Changes to an antibody Fv against oxaloacetate decarboxylase

The target was bacterial oxaloacetate decarboxylase: MVKVSDGGDISQLTAATPSSAPVQVAAPAGTGTPVTAPLAGTIWKVIVSEGQTVAAGDVLLILETMKMETEIRAAQAGTVRGIAVKSGDAVAVGDTLLTLA

The starting Fv, with its heavy (H:) and light (L:) chains each numbered sequentially, was: VH: QVHLVQSGSELKKPGASVKVSCKASGYTFTSRAIKWVRQAPGQGLEWMGWINPKTGKPAYAQGFTGRFVFSLDTSVDTAFLEISSLKTEDTGIYYCATTDQQNAGSPYIFMRPAHVWGRGTLVTVSS VL: QSVLTQPPSASGTPGQSVNISCSGSSSIIEDNFVYWYQQLPGTAPKLLIYRNNERPSGVPDRFSGSKSDTSASLAISGLRSEDEADYYCATTDFTNRRVLFGGGTKLTVL

The predicted pose of the binder on its target:
């Protein structure tokens, strides 16, 4: 069963709810808006957790560049999916950091 | 180059107050948080908190929410730590510190460990 | 509460290598940058290592840092008598909105 997430909770078992038998049409896990790196740099801290619900303007992670630290904020409300980075990772402009679904 | 110049040693009696200064130079003062760290004699480093240089809003670690006040004077690029109702256990060296990068917008960023330290101000509280 | 645990002391002879450990939970060590400070007697702490393994300008490459999920290590090779100092690790404890320091390790050089 494919199931939308539980909302704002961090789940130890954030297993997708399965699609049953022949009747389900479900959004794929990768559906949503990718959040990409606006600058090259190093990930200082991922603030959010997988499955966390965020509002527009919430800080998702901190990107460190040569001269400054930059907050990467949610452009819209959504649920955090597919966190692809951790502290210490180098990123280039346009690299996907996570998805908001 | 970033420098933090702290005021000199203080000798006080219990019940008095002290105000330690931390003058910053070599960067735009409002671009980096000032962090405060205490070190009691013979002990390790104890984080006290920070002050947002743009808004003047402080954040204090647990245990420092009462008699300890962080403040700023942006006209002379100086941060202050004031300790009221001094106790003998307040004896120690008080450091100011800051980061190597400019970021003054978010409390998450202010929790970054320090890059640059002042030389410390010894405060001695004895009868 | 979250803690960073360091051995209270370490020792070595000139020319040898020493490692100083810093242990904590994965939420403190794995998920955050680890910093290391040197504090010579009577002086302020000085940054040795930031971002787990980076050296600021002026810190010789005989100081190096590494980490795993629950432990960080400061390695000092080619020990010299001037390396005798207290060494502290630090991280950010985001849950409790604070910087967390290890208890410190006193390094003695014979």

All structures and effects were computed, and none came from experiment.

The first step put arginine in place of H:Gln101 and glutamate in place of H:Gln102. H:Gln101 had rested against the target's Glu64 and Lys67 and hydrogen-bonded to its Met66 backbone, while H:Gln102 paired backbones with Lys67. These changes, compared with the parent sequence, produced about equivalent predicted binding and were dropped. The arginine formed a salt bridge with target Glu64, to no evident benefit.

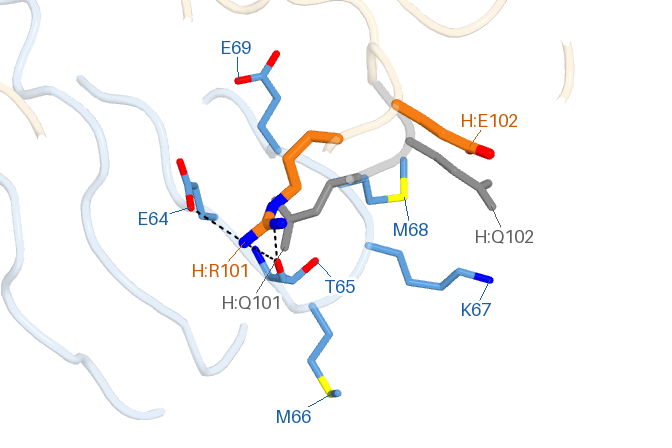
Arginine at H:101 and glutamate at H:102 near target Glu64 and Lys67, with old side chains gray, new ones orange and target residues blue. Dashes in these pictures mark polar contacts in a single prediction; the text follows the consensus of the predictions, so the two can differ.

Next came leucine in place of L:Phe33, which lay against target Ile43, Trp44 and Gly88. Following this change, the complex showed improved predicted binding, and the leucine was kept. The Fv shifted, and leucine met target Trp44 and Ser87. A smaller hydrophobic side chain may have settled more easily beside the indole.

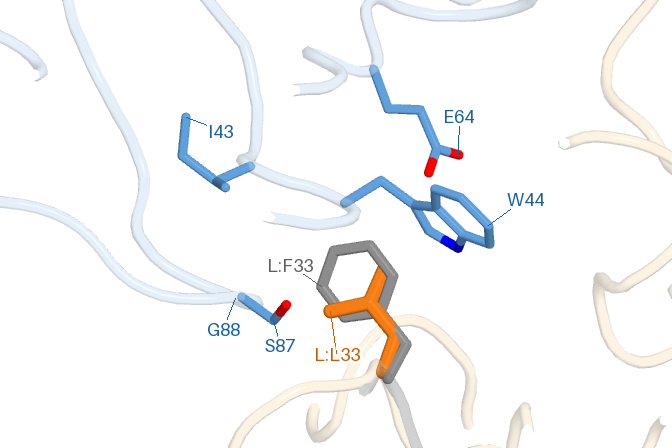
Leucine at L:33 by target Trp44 and Ser87, with the old binder laid onto the new pose.

The third step put serine in place of H:Ala59, which had no steady contact, and lysine in place of H:Arg112, which touched target Trp44 and formed salt bridges with Glu64 and Glu69. In this variant the modelled hold on the target was stronger, and both changes were carried forward. Lysine kept the same partners and serine found none, so the contacts did not explain the gain.

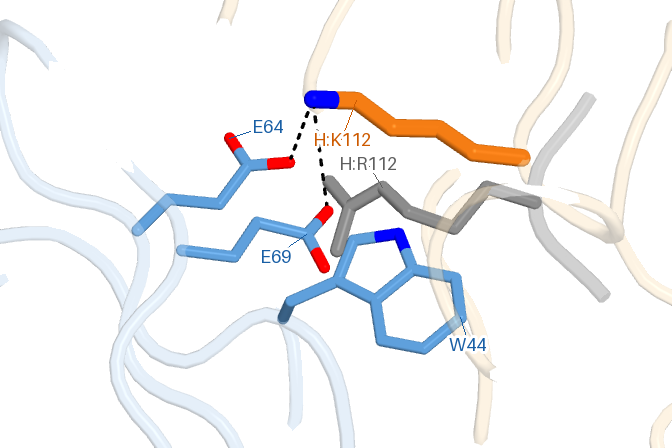
Lysine at H:112 with target Trp44, Glu64 and Glu69.

The fourth step combined histidine in place of H:Asn103, glutamine in place of L:Asn32 and tyrosine in place of L:Arg51. On the target, H:Asn103 had grazed Met68, L:Asn32 had hydrogen-bonded to Lys45, and L:Arg51 had touched Thr42 and formed a salt bridge with Glu64. The short version: likely better binding, and this became the parent sequence. Tyrosine lay against target Thr42, Trp44 and Glu64, hydrogen-bonding to the latter two, while histidine and glutamine made only glancing contacts. H:Tyr108 also gained a hydrogen bond to target Glu71. A ring with a hydroxyl plausibly suited this mixed aromatic and polar patch, though the tyrosine was never tested alone.

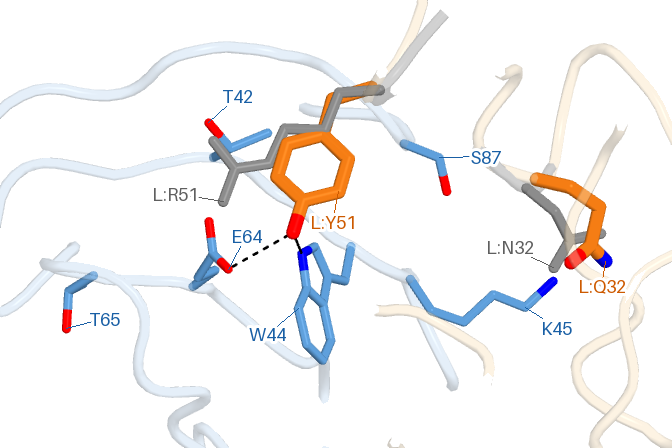
Tyrosine at L:51 and glutamine at L:32 near target Thr42, Trp44, Lys45 and Glu64.

Then came glutamate in place of H:Ala104, arginine in place of H:Lys112 and tryptophan in place of L:Phe94. The alanine had no steady partner, the lysine by now engaged target Trp44, Glu69 and the Lys67 backbone, and the phenylalanine covered target Lys45, Ile47 and Ile62. Together these changes probably impaired binding severely. Arginine bridged target Glu64 and Glu69 but lacked the backbone bond, tryptophan traded Ile62 for Trp44, and H:Tyr108 lost several contacts. The bulkier residues may have displaced the loops.

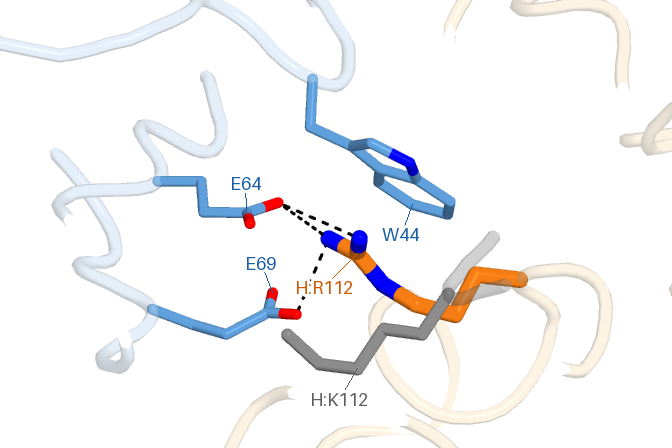
Arginine at H:112 by target Trp44, Glu64 and Glu69, with the old binder laid onto the new pose.

The sixth step again put glutamate in place of H:Ala104 and arginine in place of H:Lys112, now with glycine in place of H:Ile109, which had no steady contact. Compared with the parent sequence, this produced much looser predicted binding. Glycine only brushed target Glu69, and H:Tyr108 again left Trp44 and Glu69. The shared changes were the natural suspects: arginine may have rearranged the loop, or glutamate may have been repelled by the acidic surface.

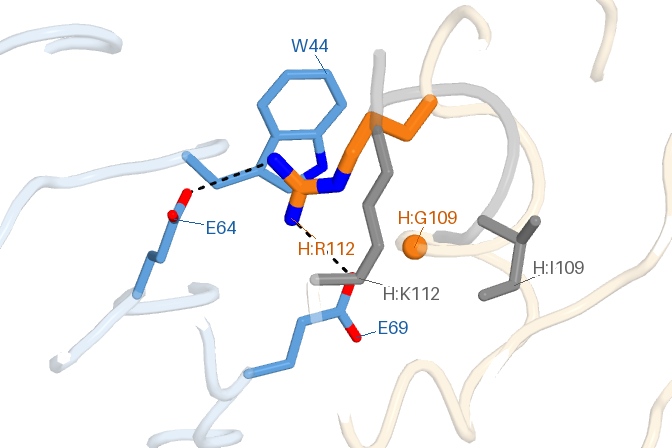
Arginine at H:112 and glycine at H:109 near target Trp44 and Glu69, with the old binder laid onto the new pose.

The seventh step put glutamine in place of H:His103, isoleucine in place of L:Leu33 and arginine in place of L:Tyr51. The histidine had grazed target Glu69, and the other two had leaned on Trp44. Following these changes, the complex showed greatly impaired predicted binding. Isoleucine kept leucine's partners, whereas arginine paired with target Glu64 but lost Trp44, and three hydrogen bonds involving backbone atoms disappeared elsewhere. This suggested that a salt bridge could not replace the ring.

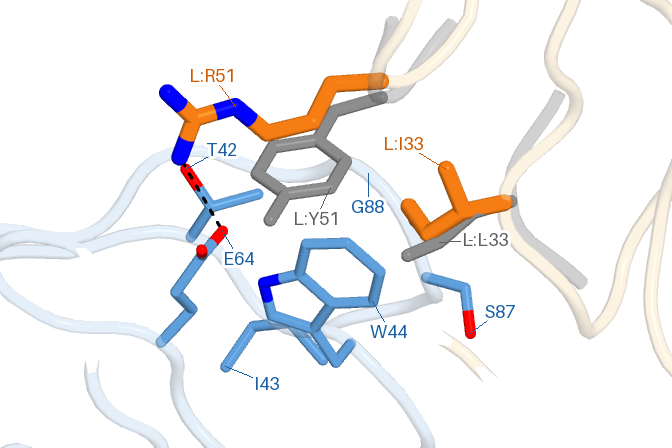
Arginine at L:51 and isoleucine at L:33 with target Thr42, Trp44, Glu64 and Ser87.

Next were asparagine in place of H:Met111, histidine in place of L:Asp31 and serine in place of L:Leu33. The methionine and leucine had touched target Trp44, and the aspartate's backbone had bonded to target Lys45 and Ser87. In this variant the computed hold was far weaker. No reliable pose emerged, but two small polar residues would probably have covered the indole poorly.

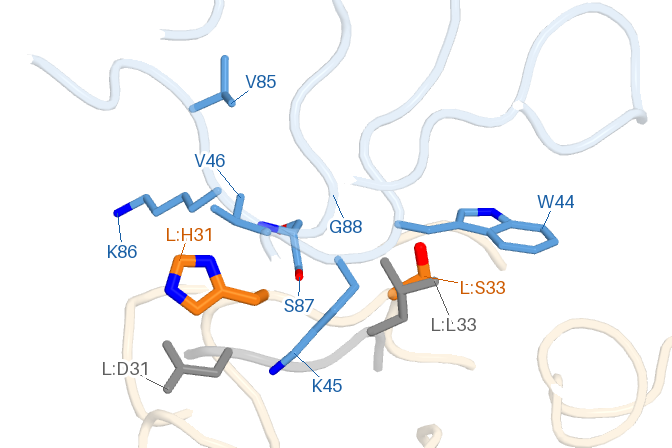
Histidine at L:31 and serine at L:33, laid onto the parent pose near target Trp44, Lys45 and Ser87.

The ninth step tried only arginine in place of L:Phe94, the ring over target Lys45, Ile47 and Ile62. The short version: likely much worse binding. The Fv could not be placed with confidence, presumably because a positive charge suited neither the two isoleucines nor the lysine.

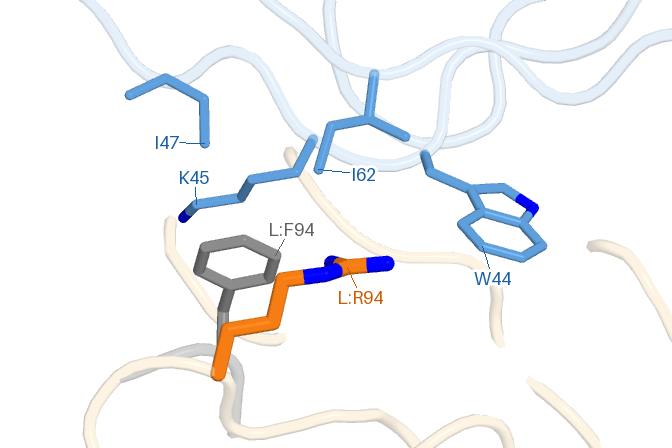
Arginine at L:94, laid onto the parent pose by target Lys45, Ile47 and Ile62.

The tenth step put glycine in place of H:Gln101, aspartate in place of L:Tyr51 and leucine in place of L:Phe94. The glutamine and tyrosine had both hydrogen-bonded to target Glu64, and the phenylalanine had covered the target's isoleucine pair. These changes probably impaired binding greatly, and the pose was unresolved. Aspartate may have repelled target Glu64, and all three replacements offered less surface to bury.

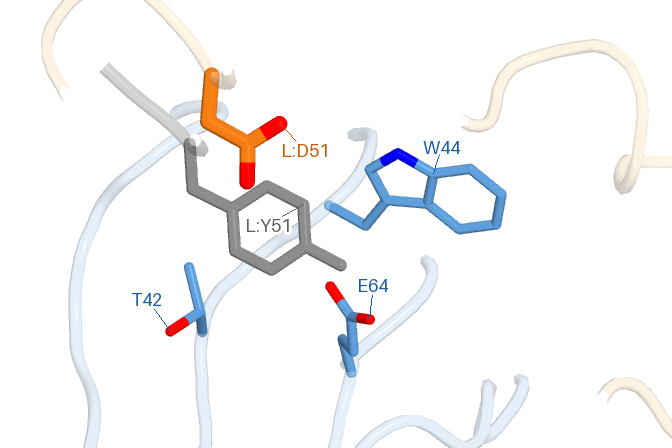
Aspartate at L:51 with target Thr42, Trp44 and Glu64.

Then came glutamine in place of H:Asp100, and leucine in place of both H:His103 and H:Lys112. The aspartate had formed a salt bridge with target Lys67, and the lysine another with target Glu69, which the histidine grazed. Against the parent sequence, this produced far looser predicted binding. There was no dependable pose to inspect, but removing two charge pairs was a likely cause.

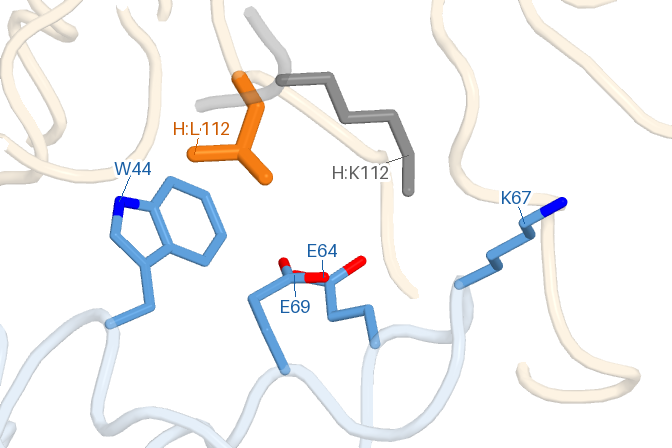
Leucine at H:112 with target Trp44, Glu64, Lys67 and Glu69.

The twelfth step changed three residues touching target Trp44, with valine in place of H:Met111, tyrosine in place of L:Leu33 and histidine in place of L:Tyr51. Afterwards the complex showed badly impaired predicted binding and no settled arrangement. The fit around the indole may have been spoiled, though no single change could be blamed.

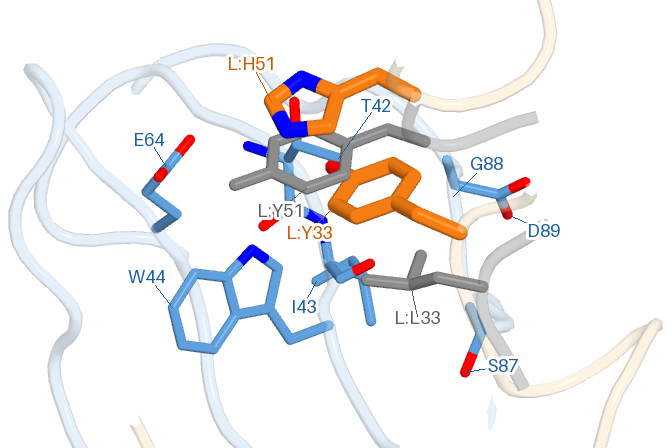
Tyrosine at L:33 and histidine at L:51, laid onto the parent pose near target Trp44, Glu64 and Ser87.

The next step put proline in place of H:Gln101, aspartate in place of H:His103 and arginine in place of L:Tyr51. On the target, the glutamine had engaged Glu64 and Lys67, the histidine had brushed Glu69, and the tyrosine had spanned Thr42, Trp44 and Glu64. In this variant the predicted hold was much weaker, and the pose was uncertain. Besides the lost ring, proline may have distorted the loop, and aspartate may have sat too near the target's acids.

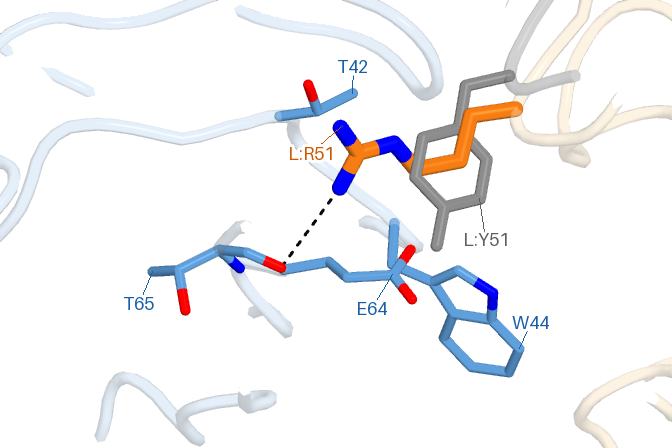
Arginine at L:51 with target Thr42, Trp44 and Glu64.

The fourteenth step tried only tyrosine in place of L:Leu33, which sat against target Trp44 and Ser87. The short version: likely far worse binding. With no trustworthy pose the cause stayed unclear, but leucine had also outdone phenylalanine here, so an aromatic ring was probably too bulky.

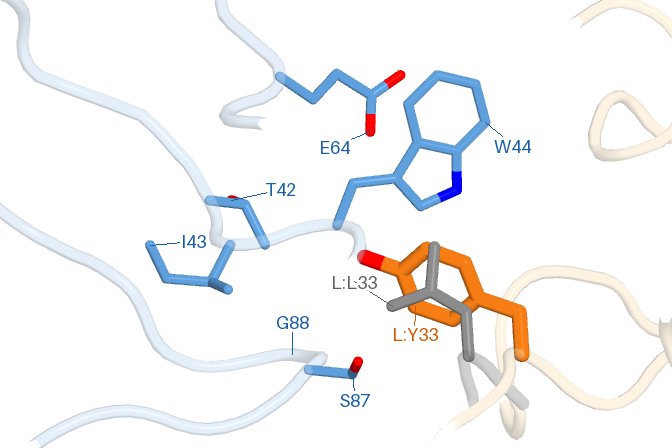
Tyrosine at L:33 with target Trp44, Ser87 and Gly88.

Then came proline in place of L:Leu33 and arginine in place of L:Tyr51, both neighbours of target Trp44. The pair probably impaired binding severely and gave no convincing pose. Proline may have strained its loop. Every return to arginine at L:51 had fared badly, though always alongside other changes.

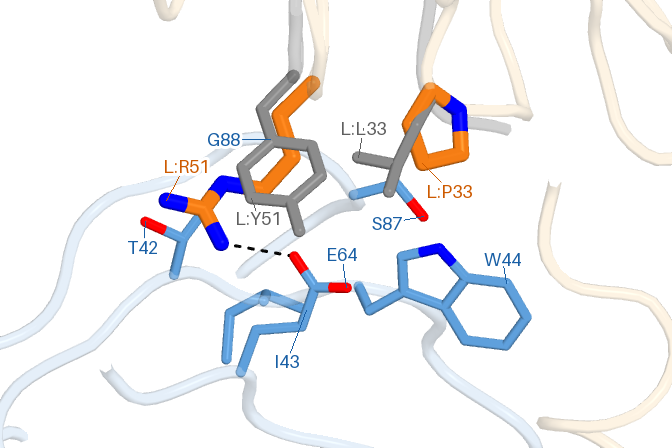
Arginine at L:51 and proline at L:33 with target Trp44, Glu64 and Ser87.

The sixteenth step put glycine in place of both H:Tyr108 and H:Lys112, and isoleucine in place of L:Asn52. On the target, the tyrosine had spanned Trp44, Ile62, Glu69 and Glu71, the lysine had engaged Trp44, Lys67 and Glu69, and the asparagine had bonded to the Ser87 backbone. Compared with the parent sequence, this produced much looser predicted binding, with no well-defined pose. The glycines presumably removed two anchors and made the loop more flexible.

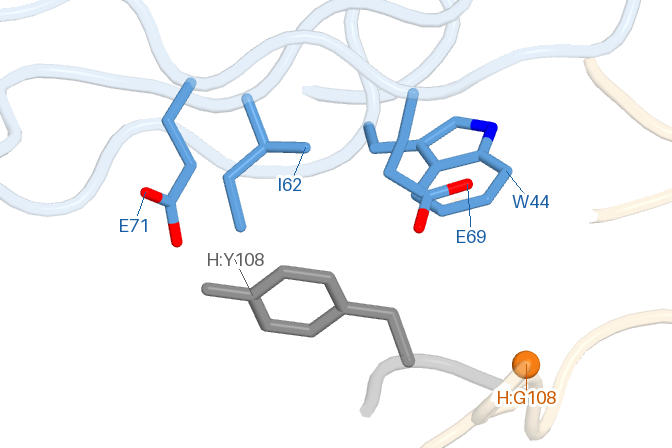
Glycine at H:108, laid onto the parent pose by target Trp44, Ile62, Glu69 and Glu71.

The best design was therefore the one from the fourth step, carrying H:Ser59, H:His103, H:Lys112, L:Gln32, L:Leu33 and L:Tyr51. It was predicted to bind far better than the start, with moderate confidence in the modelled interface. Its sequence was: VH: QVHLVQSGSELKKPGASVKVSCKASGYTFTSRAIKWVRQAPGQGLEWMGWINPKTGKPSYAQGFTGRFVFSLDTSVDTAFLEISSLKTEDTGIYYCATTDQQHAGSPYIFMKPAHVWGRGTLVTVSS VL: QSVLTQPPSASGTPGQSVNISCSGSSSIIEDQLVYWYQQLPGTAPKLLIYYNNERPSGVPDRFSGSKSDTSASLAISGLRSEDEADYYCATTDFTNRRVLFGGGTKLTVL

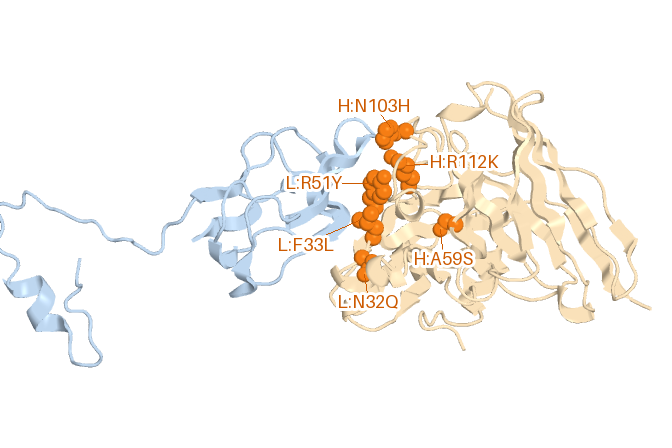
The final complex, with the target pale blue, the binder pale orange and side chains that differ from the start as orange spheres.

Overall, the predictions favored a binder that surrounded target Trp44, here with L:Leu33, L:Tyr51, H:Tyr108, H:Met111 and H:Lys112. Single changes gave the firmest lessons: leucine over an aromatic ring at L:33, and phenylalanine over arginine at L:94, facing target Ile47 and Ile62. Combined changes pointed more tentatively to tyrosines at L:51 and H:108, which both packed and hydrogen-bonded, and to complementary charges, with H:Asp100 against target Lys67 and H:Lys112 against target Glu69. The predictions disfavored variants that put small or acidic residues around the indole, removed those charge pairs, or restored arginine at L:51 or H:112, even where that added a salt bridge.